Side-chain choices in a minibinder for ribosomal RNA large subunit methyltransferase H

An arginine projects from a helix of the target, beside a strand whose backbone is open to pairing. Its long side chain offers a binder both a positive charge and a surface to lean on. The target is ribosomal RNA large subunit methyltransferase H from Heliobacterium modesticaldum, and the binder has 63 residues.

Target sequence: MLHIRIVAVGKLKEKYLKEGLREYIKRLGAYSRLEIIEVPDEKVPDKPSDTEAALIKRKEGDRLLAAAGDKDYIGVALDPRGEMWSTEDLADKMRRWELYGPNLVVFFIGGTLGLSKEVHAVCKAKWSLSRLTFPHQLVRLILLEQVYRGCKVNRGETYHR

Starting binder: HASKAERAALKEARKVARRSKRKAKKKRGGKDDFMVVVIAEEDDQGNFTVTPVTLYADGSVDQ

Here is the predicted structure of the unmutated complex.
């Protein structure tokens, strides 16, 4: 059974997002061991300079790395400039991660400004969920849906149709 | 960048998650029908708190 740790900047504030999270607990309980660690965000000025943006990302990124831990894991950065994966691509990657690597995958979700270079440096993969931009709190729910679909494909169960 | 105290708090967050998972699994008779969410927060004075929240498939919550 694959262990999944999601490390994310900021907490879910909206009730509908929290209710959505509870729904995925019901769906995922049979397939994987899942945990989420939420770390504090930094305040972002309206138009941050490149230097301000890099410092905010570094501070949030260092929190994410501390939450991810020192244990051997497969790091996956969620980044709109990353590689786009089909459901079948994700399912295949999840199957290989369970079979051939450390039995822990850490998904990194940055704040408004994205992930630091230091977070990217520990990640084996950079994954784009969409060319569209999503609020970072919603990304958690999108990620959980994709993981659920990957599990269904790997078990040969009907969902994708 | 993360301070020494901040790094220690976030290392504690992983331990809290592990303890909460063990407690929830025992409560659920060995089932994995729960999720632990650990929330690390910084107050206005720069102190870090770590709060586990366990969500169960039946909609109930432990904090």
């Amino acid at each position: 059974m694959l262990h999944i740790r999601i490390v994310a900047v900021g907490k879910l504030k909206e009730k509908y997002l929290k209710e959505g999270l509870r729904e995925y607990i019901k769906r995922l309980g049979a397939y994987s061991r899942l945990e989420i660690i939420e770390v504090p965000d930094e305040k972002v000025p309206d138009k941050p300079s490149d230097t301000e943006a890099a410092l905010i990302k570094r501070k949030e990124g260092d929190r994410l790395l501390a939450a991810a831990g020192d244990k051997d894991y497969i790091g996956v950065a969620l980044d709109p400039r990353g590689e786009m994966w089909s459901t079948e691509d994700l399912a295949d990657k999840m199957r290989r991660w369970e079979l051939y690597g450390p039995n822990l995958v850490v998904f990194f979700i940055g704040g408004t400004l994205g992930l630091s270079k230091e977070v990217h440096a520990v990640c084996k993969a950079k994954w784009s969920l969409s060319r569209l931009t999503f609020p970072h709190q919603l990304v958690r729910l999108i990620l959980l849906e994709q993981v659920y679909r990957g599990c269904k494909v790997n078990r040969g169960e009907t969902y994708h149709r | 960048h993360a301070s020494k105290a901040e790094r220690a708090a976030l290392k504690e967050a992983r331990k809290v998650a592990r303890r909460s998972k063990r407690k929830a699994k025992k409560k659920r008779g060995g089932k994995d029908d729960f999720m632990v969410v650990v929330i690390a927060e910084e107050d206005d004075q720069g102190n870090f708190t770590v709060t586990p929240v366990t969500l169960y498939a039946d909609g109930s919550v432990d904090q």

Every structure and binding outcome here is computed, not measured.

The arginine is target R63. The binder's first helix lies against it, while the binder's first strand pairs with target I36 and E38. All mutations are in the binder, and each candidate is built on and compared with the baseline, the best design so far.

Candidate 1. For this binder, M to F at position 35 with E to N at position 42 is predicted to hinder binding. In the baseline, binder M35 nestles among target L21, I25, L34 and I36, and binder E42 forms a salt bridge with target R63. The candidate cannot be placed reliably on the target. A rigid ring may fit that hydrophobic patch less well than flexible methionine, but either mutation could be responsible. Neither is kept.

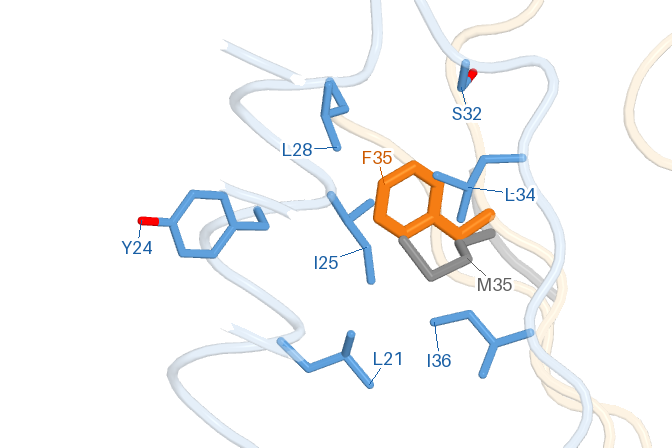
M to F at position 35, with the old side chain gray, the new one orange, and target residues including L21, I25, L34 and I36 blue. Throughout, dashed lines are the polar contacts of just the one model drawn; the description keeps to bonds found in a majority of the models.

Candidate 2. Introduce D to N at position 32 and I to T at position 39, and what you get is a large improvement in predicted binding. Loop position 32 gives up its salt bridge with target R33 for glancing contacts. On the first strand, threonine keeps isoleucine's contact with target K11 and adds packing and a hydrogen bond to target E38. A small polar side chain plausibly suits these charged neighbours, though the two effects cannot be separated. This becomes the baseline.

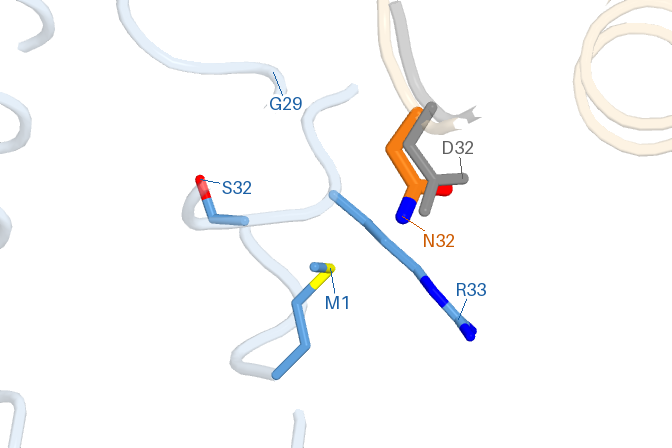
D to N at position 32, near target M1, G29, S32 and R33.

Candidate 3. The variant with V to N at position 37 is one to drop: it is predicted to bind far worse. Valine on the first strand touches target I36 and E38, whereas asparagine retains only I36. Binder K21 and L55 also lose packing. A polar amide probably makes a poor partner for the target's isoleucine, and asparagine favors strand geometry less than valine does.

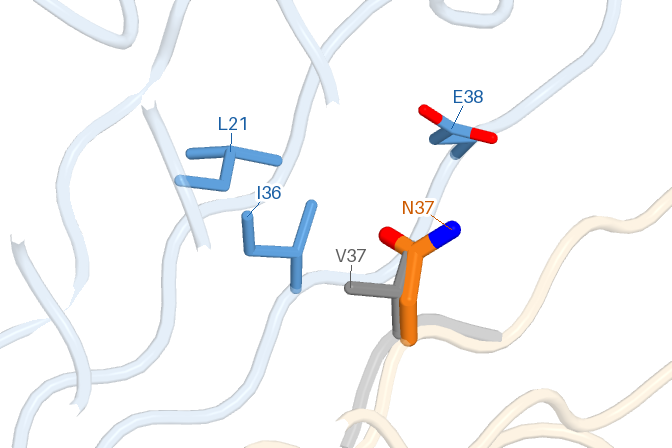
V to N at position 37, beside target L21, I36 and E38.

Candidate 4. With A to V at position 40, computed affinity increases relative to the baseline. This strand position keeps its backbone hydrogen bond to target E38, and the larger side chain now reaches target P40. The added nonpolar contact likely explains the gain, and valine is carried forward.

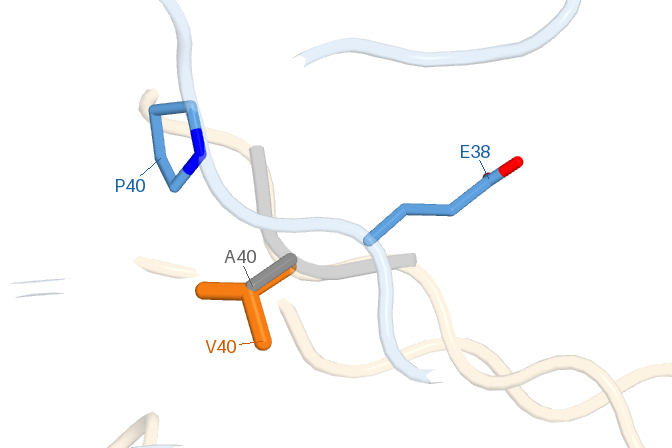
A to V at position 40, with target E38 and P40.

Candidate 5. The mutations N to Y at position 32 and V to A at position 40 compromise predicted affinity. Tyrosine replaces faint loop contacts with packing and a hydrogen bond to target R33, but alanine loses target P40. Since this undoes the preceding gain, the shorter side chain is the likelier cause. The baseline stands.

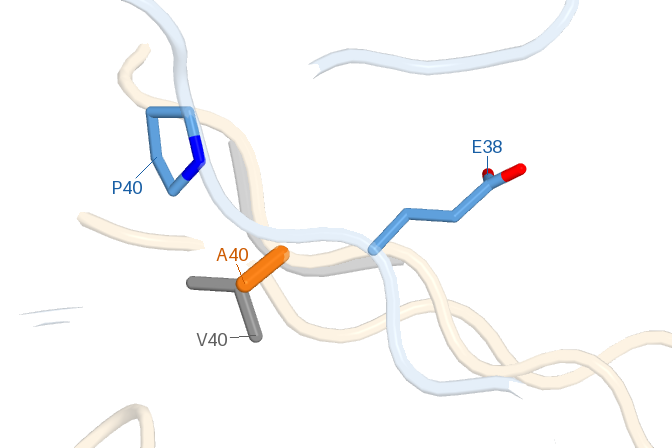
V to A at position 40, with target E38 and P40.

Candidate 6. For this binder, K to H at position 21 with V to R at position 36 greatly hinders modelled binding. Helix position 21 trades its salt bridge with target E35 for contact with target R33. Position 36 keeps its backbone bond to target I36, though arginine's bulk and charge might disturb the binder's own packing. Either mutation could be costly, and both are discarded.

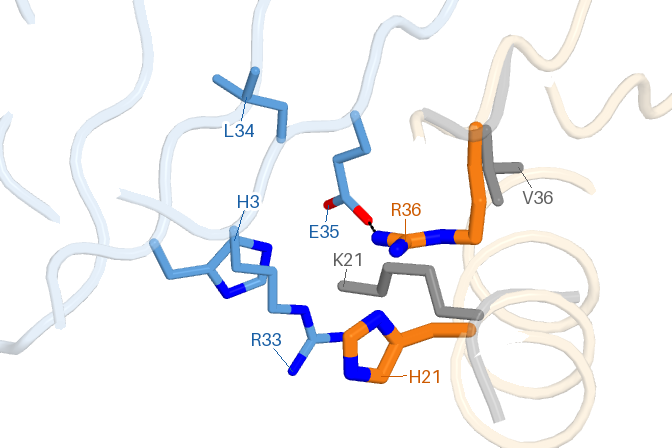
V to R at position 36 and K to H at position 21, near target R33, L34 and E35.

Candidate 7. Introduce F to M at position 34 and V to A at position 61, and predicted binding declines. Binder F34 only grazes target I25, and methionine makes no lasting contact. Position 61, on the third strand, has none either way. These contacts explain little, so the cost may lie within the binder's fold. The baseline is unchanged.

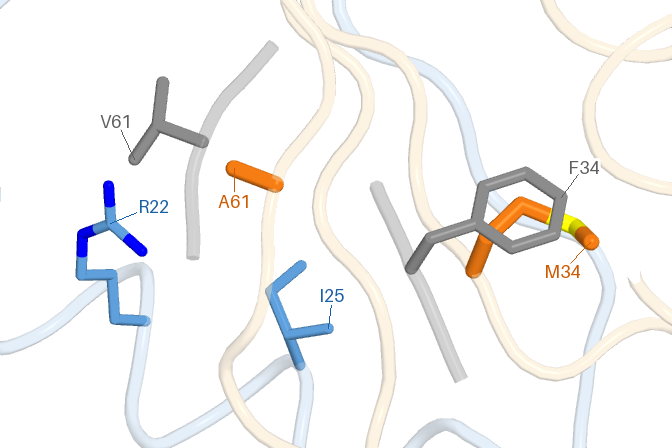
F to M at position 34 and V to A at position 61, with target R22 and I25.

Candidate 8. The variant with R to S at position 14 and V to I at position 37 is a keeper, predicted to bind better. On the helix, serine gives up arginine's hydrogen bond to the backbone of target A66, but removes a positive charge near target R5. Isoleucine meets target I36 and E38 as valine does, with more nonpolar bulk. Less repulsion or snugger packing could each contribute, and both mutations enter the baseline.

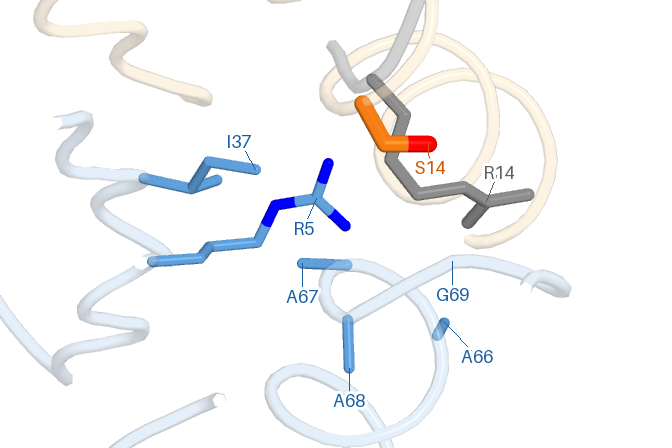
R to S at position 14, near target R5, A66, A67 and G69.

Candidate 9. With A to F at position 17 and S to Y at position 60, computed affinity falls far below the baseline. The new helix ring rests on target E35, which alanine only brushes, while binder K21 loses its packing there. Position 60 loses a faint contact with target R22. Crowding around target E35 is one possible cause. Neither mutation is retained.

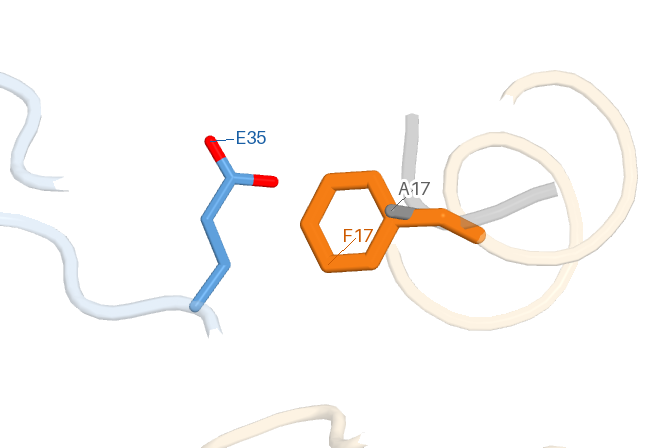
A to F at position 17, beside target E35.

Candidate 10. The mutations V to E at position 38 and L to M at position 55 severely compromise predicted affinity. In the baseline, binder V38 makes backbone bonds with target I36 and E38, and binder L55 skims target R22 and I25. No dependable arrangement emerges for the candidate, which is dropped. A charge in the middle of the pairing strand may be disruptive, although its effect is not isolated.

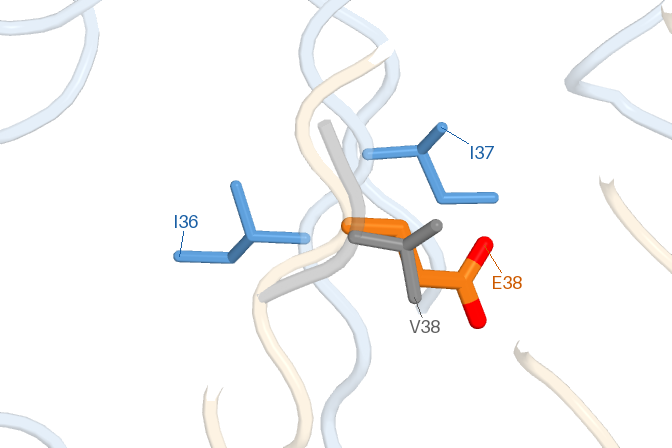
V to E at position 38, with target I36 and I37.

Candidate 11. For this binder, L to F at position 10 with Y to M at position 56 hinders predicted binding. Phenylalanine keeps leucine's contacts with target V39, R63 and A66 and adds P40, but binder E6 loses its packing against target R63. Position 56 stays marginal to the interface. The ring may displace its helix neighbour, so extra contacts need not mean a better fit. The baseline holds.

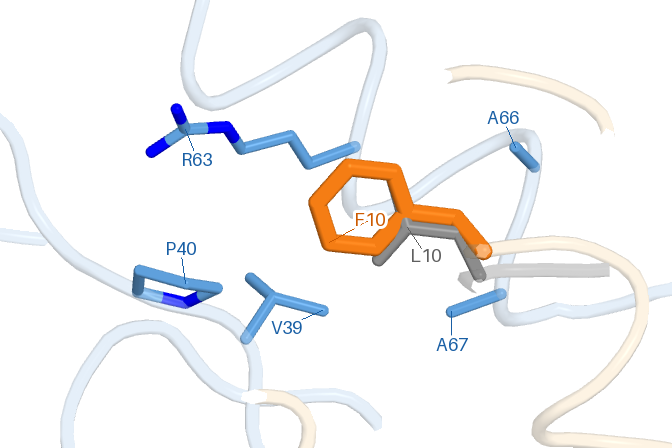
L to F at position 10, among target V39, P40, R63 and A66.

Candidate 12. Introduce A to L at position 2 and K to F at position 21, and you get an improvement in modelled binding. Alanine in the opening loop has no stable contact, whereas leucine lies across target K59, D62 and R63. Phenylalanine exchanges the salt bridge with target E35 for packing against target R33. Both may exploit the carbon-rich stems of charged side chains, and both join the baseline.

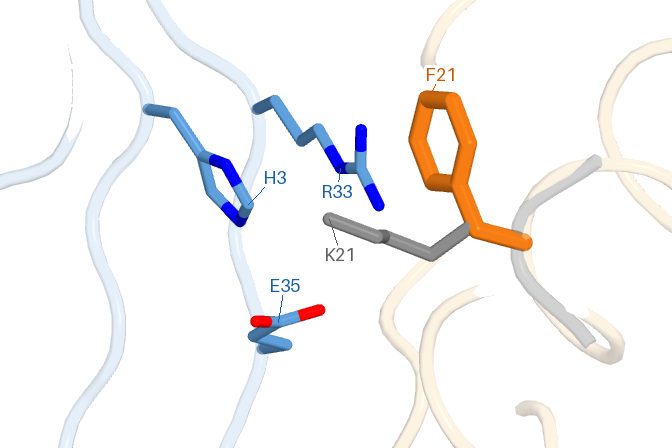
K to F at position 21, near target H3, R33 and E35.

Candidate 13. The variant with L to Y at position 2 and Y to M at position 56 is one to drop, with weaker predicted binding. Tyrosine keeps target D62 but loses K59 and R63, perhaps because a flat ring fits there less well. Methionine at position 56 again hardly reaches the target, yet it may share the blame.

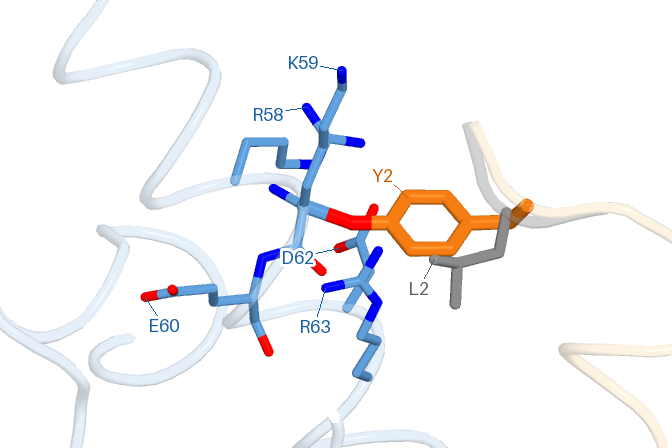
L to Y at position 2, near target K59, D62 and R63.

Candidate 14. With E to A at position 6 and S to R at position 14, computed affinity roughly matches the baseline. Alanine loses the salt bridge with target R63, while arginine regains its hydrogen bond to target A66 and packing against A67 and G69. The effects could cancel, or both could be small. The baseline stays.

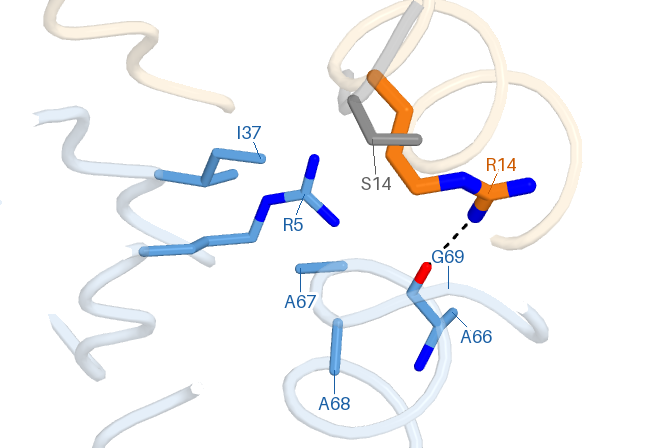
S to R at position 14, near target R5, A66, A67 and G69.

Candidate 15. The mutations L to K at position 10 and V to M at position 40 sharply compromise predicted affinity. Lysine retains target A66 but loses V39 and R63, while methionine keeps valine's contacts and adds target V39. A positive charge replacing leucine near target R63 looks the likelier problem, though methionine is not cleared. Both are set aside.

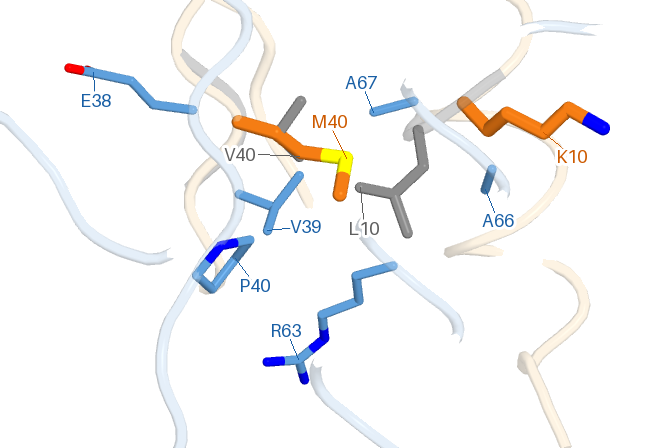
L to K at position 10 and V to M at position 40, with target V39, P40, R63 and A66.

Candidate 16. For this binder, K to S at position 11 with L to H at position 55 is about neutral for predicted binding. Helix position 11 only brushes target A66 either way. On the second strand, histidine swaps leucine's packing against target L21 for light contact with R22 and I25. Both positions seem peripheral, and the baseline remains.

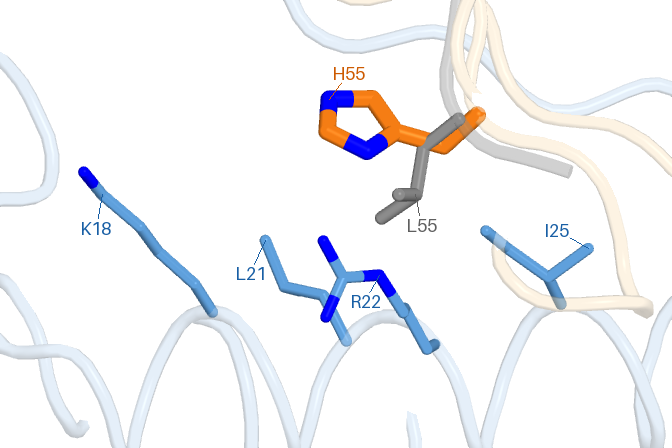
L to H at position 55, near target K18, L21, R22 and I25.

Candidate 17. Introduce E to A at position 6 alone, and there is no real shift in predicted binding, so glutamate stays. Its salt bridge and packing with target R63 vanish, while binder H1 gains a hydrogen bond to target D62. The bridge appears dispensable. Read alongside candidate 14, this suggests that position 14 matters little, and that isoleucine may account for the gain in candidate 8.

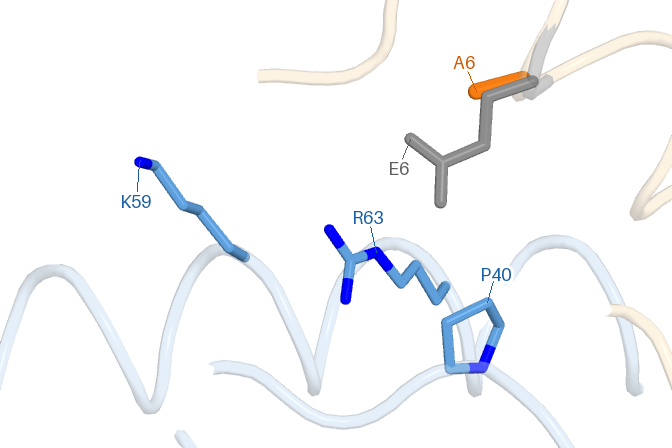
E to A at position 6, with target P40, K59 and R63.

Candidate 18. The variant with F to Y at position 21 brings no clear gain or loss in modelled binding. Either ring rests against target R33, so the added hydroxyl appears to contribute little. The baseline keeps phenylalanine.

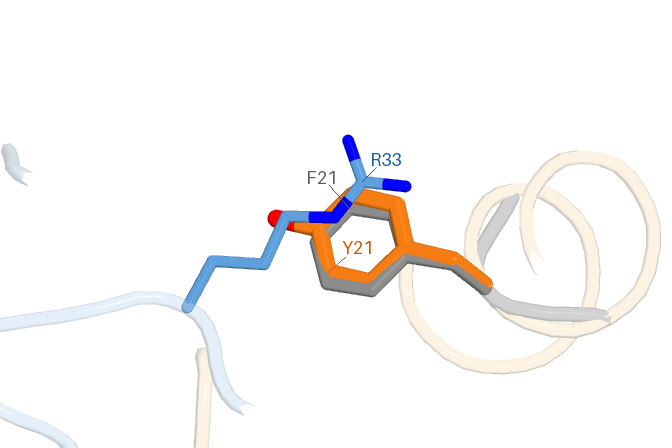
F to Y at position 21, beside target R33.

Candidate 19. With E to W at position 6 and L to V at position 10, computed affinity drops far below the baseline. Tryptophan lies against target D62 and R63 without the salt bridge. Valine touches target A66 and A67 but misses V39 and R63, and binder L2 also loses target R63. Too much bulk at one position, too little reach at the other, or both may spoil the fit. Neither is adopted.

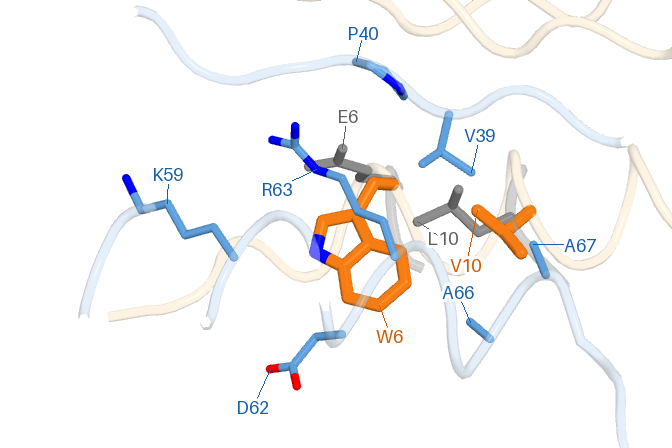
L to V at position 10 and E to W at position 6, near target V39, D62, R63 and A66.

The best design overall is candidate 12, which is predicted to bind far better than the start and has a confidently modelled interface. It carries A to L at position 2, R to S at 14, K to F at 21, D to N at 32, V to I at 37, I to T at 39 and A to V at 40.

Final binder: HLSKAERAALKEASKVARRSFRKAKKKRGGKNDFMVIVTVEEDDQGNFTVTPVTLYADGSVDQ

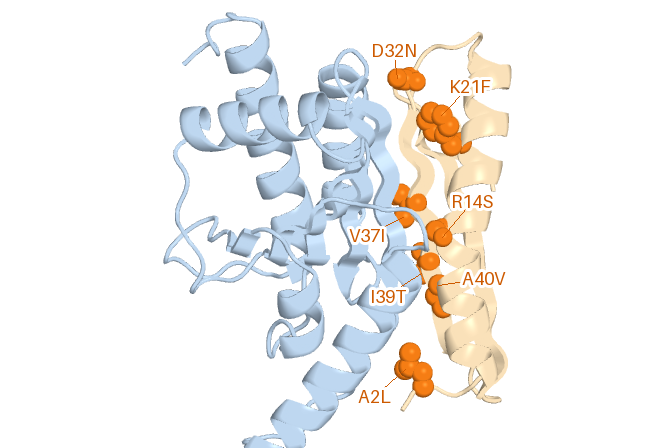
The final complex, with the target pale blue, the binder pale orange and side chains that differ from the start as orange spheres.

The predictions favor a binder strand whose positions 36, 38 and 40 pair through the backbone with target I36 and E38. Along it, the preferred design has methionine at 35 in the hydrophobic patch, branched nonpolar residues at 37 and 40, a hydrogen-bonding threonine at 39, and glutamate at 41 opposite target K11. Away from the strand, it has leucines at 2 and 10 against target R63, and phenylalanine at 21 against target R33, where tyrosine serves about equally.

The predictions disfavor asparagine at 37 and prefer valine to alanine at 40. With less certainty, because the mutations come in pairs, they also argue against charges at 36 and 38, large rings at 2, 17 and 35, and replacing leucine at 10. Although the site is rich in charges, strand pairing and well-sized packing side chains appear to matter more than the salt bridges tested.